# Designing a minibinder for a Pseudomonas integrase/recombinase

Target, the integrase/recombinase: MIADNVEGQIMSHETESLEESDFQGLSDDQLLHKWLAARSSCSNSYRVMRKEAERFVLWGQSTLGKCLREIVFEDACAYAVFLSDPQPNSMWVSKIKFPRGHPEWRPFARPLNASSRRLAITQLGGLYNWMVERGCCGANPFRLVQKPELIHSAVITRQIPLTGIQLLLETAGGSTNKLKSARDRFMVALFYLTGIRTFEAVNANMNSIQTFSGTERWLQVIGRRNKLRNIPVTAELYSEFVQYRTAFGLAPTIPDNDQTPLLLAANSRLKRAHSSTVLKAMKAIMERAATLARERELPDLSVQLKSASTHWLRHSCFSHLAAETGNLVLVNTLAGNSSVESIARYIPVEDQILLRGSALLKLPVARGS

Starting binder: SERKRRLLKQSMKTYKKIQKTNAKLNKAMNKAFRLKRSGASKRAIARAEAKVKRLLKILRRLLERFQNIVKQIKRA

Backbone model:
């Protein structure tokens, strides 16, 4: 049942609501919980409100890498279009009604018709009006979504296509500095193939990758709140890791107690790369790849790469796995969703034995080019 | 249909077993990582890895069963 944390409904509203609006720590789940608690008196309306908000939060996080307060008008327009044909279909739609706790559950039974789309947009408009009143955001991005001239905009997915991943690897491997080249290739492969967060990679050491039973390789990361998770390492990722170690003068085999930082500064001192250095390096790779795309007369790809961030690699990992495998359990586990987190860690291991990364999550191979 | 409802119930039971086995596996892997990083004896590491291997085998069987049930649900 809904927990009683409806502070905004019964509290003094003079200065406290303004002070609460200054806090940026509330997660999307916490915002939804507070909003729904204020409306718990109508169970049918509550269910519709929760459904539409949860679908939107899932879409924003998985497709855009954005939380509720980062959503802008163009994102809201993209969602309105998405509701008419949720893509990739295998990730979003199931005509079979699985229970909410089932890993084959999908948010949609079918694309929404016009009246259902209007209802969804209205419910989200209500959420954002409430958020604006609480000072959580400056404007309601859904306010004008239903005007016909505003819906014609193309939907922009916040992911990098395989051709873009290929350009990132080519660009990273193209530096005349061998240390930088090997490190940068490893970083692109790491973020794309595992979907881990920047802080998880920066905080890891090389002994976070371990070989079990001779051929099974795992990466252990420490996520938020010191929560450990274990992620399968494909043969392709391990190959890039070994090449990277070799470039830095390290043995191809990893000692069990090797405390060398996973991500090194591009010099021979074996020092941990700072998080800002990693983010700057990744952005530089993306900007150089965007230039290369433009030189090759691929302007749409160039625009995507110029806008990209390390977070886009994480969402590309999830989107590509979902599109190619139809395995939402795998995607949710790599994303760190605790309810399904553990299942996908072991599906890739099984697939690794039979078909490496399902042959679908391979690095676009350009041997030393 | 009644067959689809039975298959859904069966798939949820299998998924709960998967969740429980995976929790055990995660604990076993965390222990194996600790032992390997701390330079524990080869015998202690081998025992920890054997437990991980056993749990992976059980989990693989459960995942195969689950996937087969889901295929049957989608055909029904």

All structures and changes in binding described here are computed predictions, not laboratory measurements.

## Both helices and the target loop around P103

What happens with Y15->W/N22->A/K74->R, two swaps in the binder's helix 1 and one in helix 2?

Prediction: The mutant is tolerated without gain, and the starting binder remains the working design. W15 lies against target P103 as tyrosine does, and position 22 has no lasting partner either way. R74 keeps the salt bridge to target E104 but sits near the target's similarly charged R106. The binder also shifts, bringing its L56 against target W218.

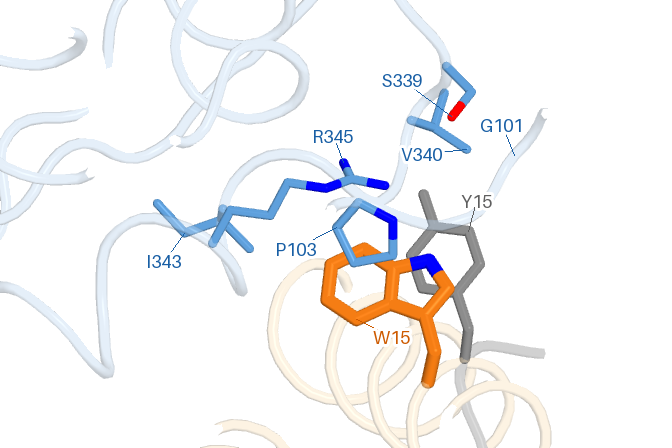
Y15->W beside target G101 and P103, with the old side chain gray, the new one orange and target residues blue. The close-ups each come from a single predicted structure, whose polar contacts are dashed; a bond that most other predictions lack is treated as absent in the text.

How about L25->F/L63->K/F66->L, which adds a ring to helix 1 and removes one from helix 2?

Prediction: The calculation disfavors it. Two previously idle positions find partners, F25 at target W218 and L354, and K63 at target L355. However, F66 rests against target H102 and P103, whereas leucine only grazes P103, and binder V52 leaves target F212. These losses may outweigh the additions.

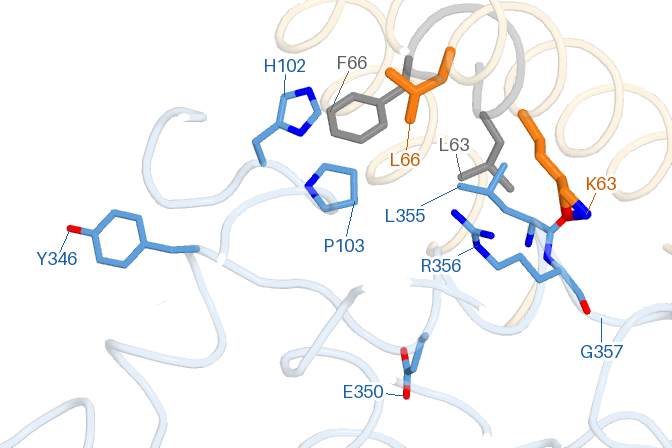
L63->K/F66->L near target H102, P103 and L355.

What do two tryptophans in helix 1, Y15->W/N26->W, do?

Prediction: Modelled binding is reduced. W15 still meets target P103, while position 26 trades a hydrogen bond to target N230 for contact with neighboring R229. Since W15 is tolerated in the first mutant, replacing the small amide at 26 is the likelier cause.

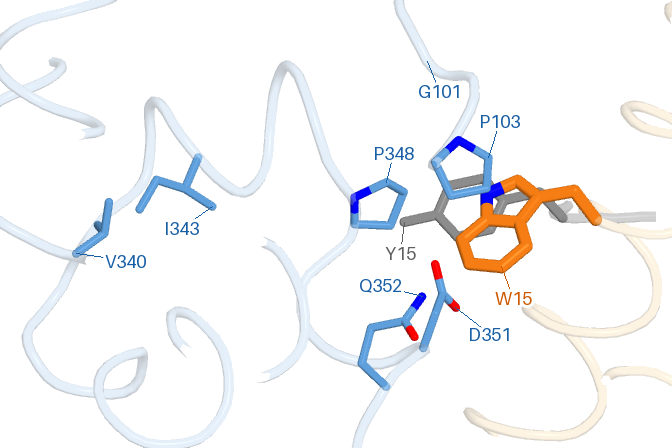
Y15->W with target G101, P103 and V340.

Suppose each helix gives up an aliphatic side chain, as in L25->Y/V70->N?

Prediction: This is computed to be highly unfavorable. Y25 hydrogen-bonds to target R356, but N70 only skims target E104, which valine sits against. Elsewhere, binder N26, V52 and R60 lose their links to target N230, F212 and E216, respectively. The disruption appears widespread and cannot be assigned to either swap.

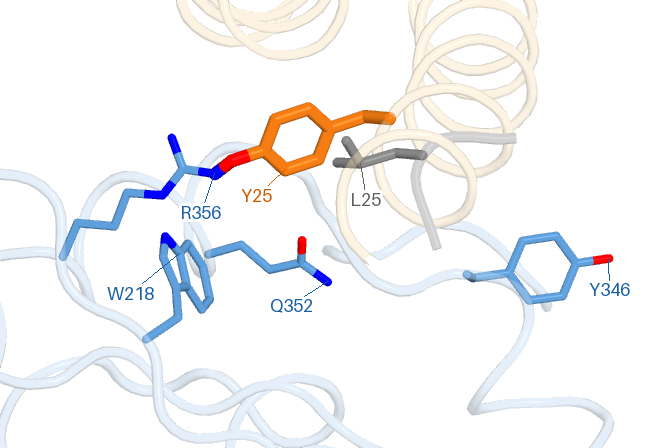
L25->Y near target W218 and R356.

## Along the target's strands

Where does M29->Y/K53->I, one swap in each helix, lead?

Prediction: It is strongly disfavored by the calculation. Y29 retains methionine's contacts with target W218 and N230, reaches F212 and hydrogen-bonds to W218. I53, like lysine, merely brushes target S213. Yet two salt bridges disappear, binder K36 to target D256 and binder R60 to target E216. Perhaps fitting the rigid ring disturbs them, though its effect is not isolated.

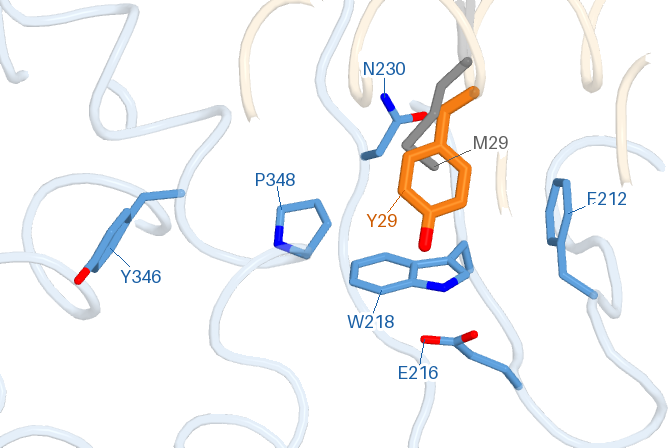
M29->Y among target F212, W218 and N230.

And M12->A/M29->L/R37->F, spread along helix 1?

Prediction: Computed binding is improved, and all three swaps enter the working design. L29 touches target F212 as well as methionine's partners W218 and N230, and a compact, branched hydrocarbon plausibly suits those two aromatic rings. A12 gives up target G101 and H102. F37 stays against target N207 but lacks arginine's hydrogen bonds to S208 and Q220. Binder K36 gains a hydrogen bond to target Q210, while binder V52 leaves F212. No single swap can claim the gain.

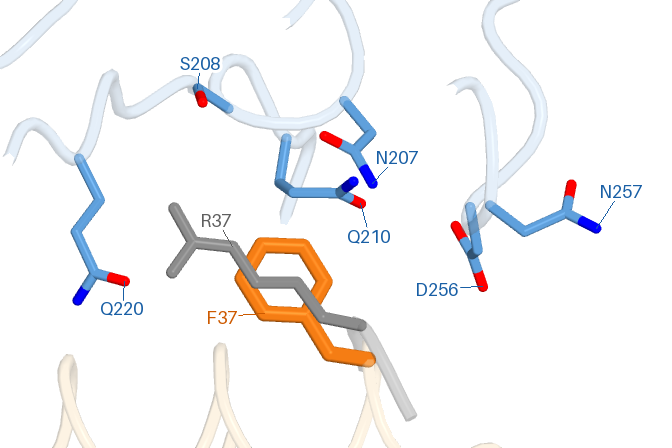
R37->F beside target N207, S208 and Q220.

What if helix 1 has two side chains trimmed and a hydroxyl added, with I18->V/L25->A/F33->Y?

Prediction: The mutant is expected to be damaging. Position 18 has no stable contact, and 25 stays marginal. F33 nestles among target Q210, F212, W218 and Q220. Tyrosine adds hydrogen bonds to the target backbone at S208, W218 and Q220 but loses the close fit against W218. Those bonds may not repay the cost of burying a hydroxyl, or the trimming may loosen the binder itself.

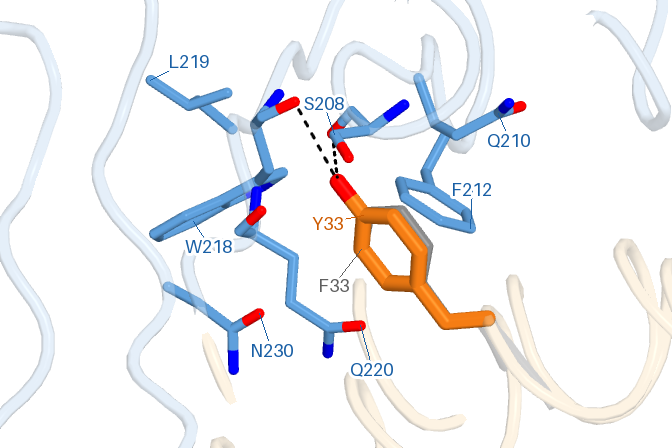
F33->Y among target S208, F212, W218 and Q220.

## Near the target's E350 to I353 stretch

How does helix 1 respond to N22->Q/F37->Y?

Prediction: Modelled binding is essentially unchanged, so neither swap is kept. In the working design, N22 hydrogen-bonds to the backbone of target Q352. The longer glutamine also bonds to the backbone of target D351 and touches I353, while Y37 still meets target N207. The extra contacts bring no evident benefit.

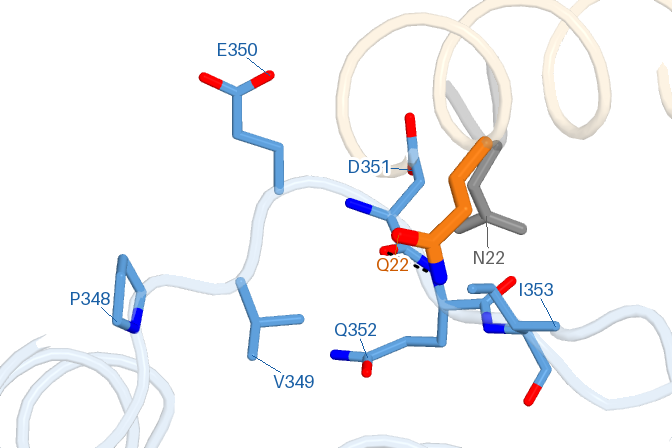
N22->Q alongside target D351, Q352 and I353.

What follows from N26->W/E49->I/E64->N, which enlarges a helix 1 residue and removes two charges from helix 2?

Prediction: Expected binding is greatly reduced. W26 exchanges a now faint contact with target N230 for R229 and E350. I49 stays against target F212 but loses a backbone hydrogen bond to S213, and N64 forfeits the salt bridge to target R356. New contacts from binder L25 and K53 apparently cannot offset these polar losses.

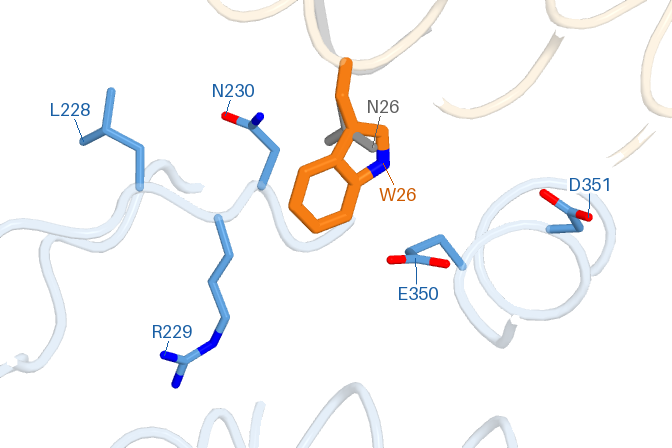
N26->W near target R229, N230 and E350.

Does A12->G/N22->Q/L63->F, spanning both helices, make a difference?

Prediction: It is computed to be neutral and is not carried forward. Position 12 has no lasting partner, and 63 trades one glancing contact, target Q352, for another, N327. This time Q22 loses the hydrogen bond to Q352, suggesting that bond contributes little.

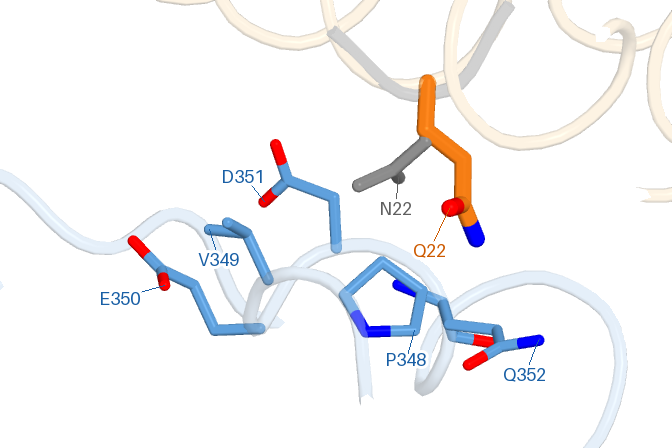
N22->Q near target E350, D351 and Q352.

What about removing two polar groups from helix 1 with Y15->F/N22->A?

Prediction: The pair is tolerated, leaving the working design as it is. F15 preserves the contact with target P103, so the ring probably matters more than the hydroxyl, as is common against proline. A22 drops the bond to target Q352 at no apparent cost.

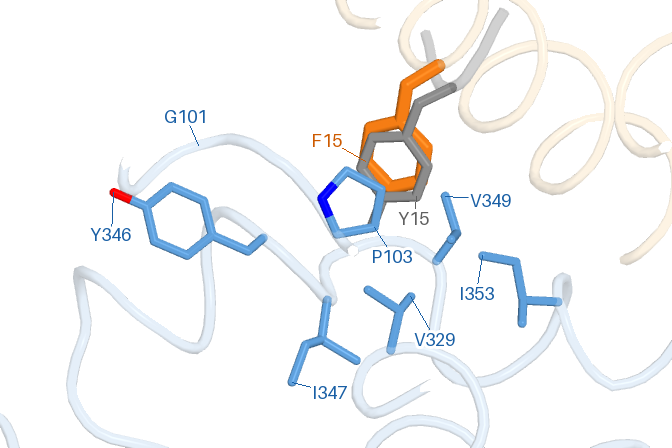
Y15->F beside target P103 and V329.

## The flanks of the interface

How do two methionines in helix 2, K53->M/V70->M, fare?

Prediction: The calculation favors them, and both join the working design. Where lysine hardly reaches target S213, M53 lies against both S213 and E216. M70 keeps valine's contact with target E104 and extends to F98. The binder shifts, its E49 gaining a hydrogen bond to the S213 backbone and its K74 losing the E104 salt bridge. Flexible nonpolar chains may fit these surfaces more closely, though their separate contributions are unknown.

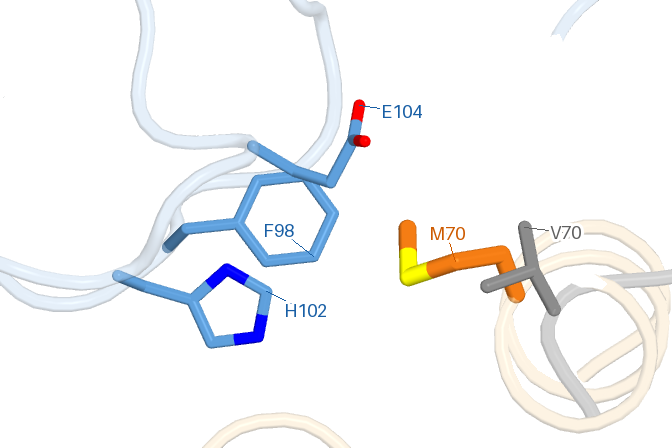
V70->M with target F98, H102 and E104.

What comes of N22->L/F37->R, which restores an arginine to helix 1?

Prediction: Computed binding stays about level, and the swaps are not adopted. L22 touches target D351, where asparagine now has no stable partner. R37 exchanges target N207 for hydrogen bonds to S208 and Q220, and the binder shifts, its F33 reaching target L219. Ring and arginine may be comparable here, unless L22 masks a difference.

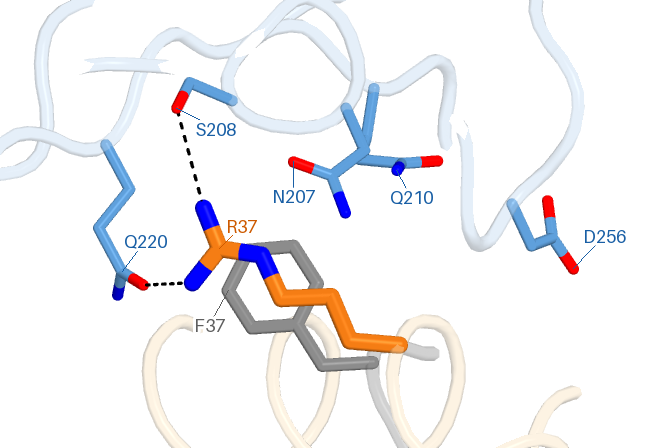
F37->R near target N207, S208 and Q220.

## The whole interface

The best design carries M12->A/M29->L/R37->F/K53->M/V70->M, and its predicted binding is greatly improved over the start.

Final binder: SERKRRLLKQSAKTYKKIQKTNAKLNKALNKAFRLKFSGASKRAIARAEAKVMRLLKILRRLLERFQNIMKQIKRA

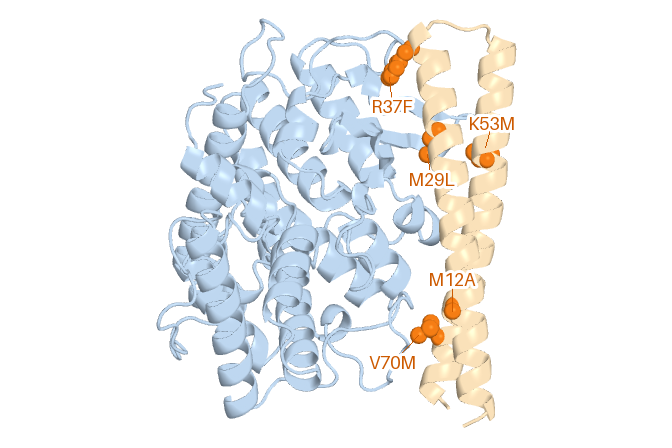
The final complex, with the target pale blue, the binder pale orange and side chains that differ from the start as orange spheres.

What does this target want from a binder? The predictions favor nonpolar L29 and F33 over the target's F212 and W218, bordered by polar links: binder N26 and N30 to target N230, binder K36 to target D256, and binder R60 to target E216. They also favor aromatic rings at binder positions 15 and 66 against target P103, and methionines, tested together, at 53 and 70. Binder positions 12, 22 and 37 appear permissive.

The calculations disfavor mutants with tryptophan at binder position 26, tyrosine at 29 or 33, leucine at 66, asparagine at 70 or a replaced L25, although none of these is tested alone. Each of the most damaging mutants loses a salt bridge, but so does a favored one, at K74, so weigh every new contact against the particular ones it displaces.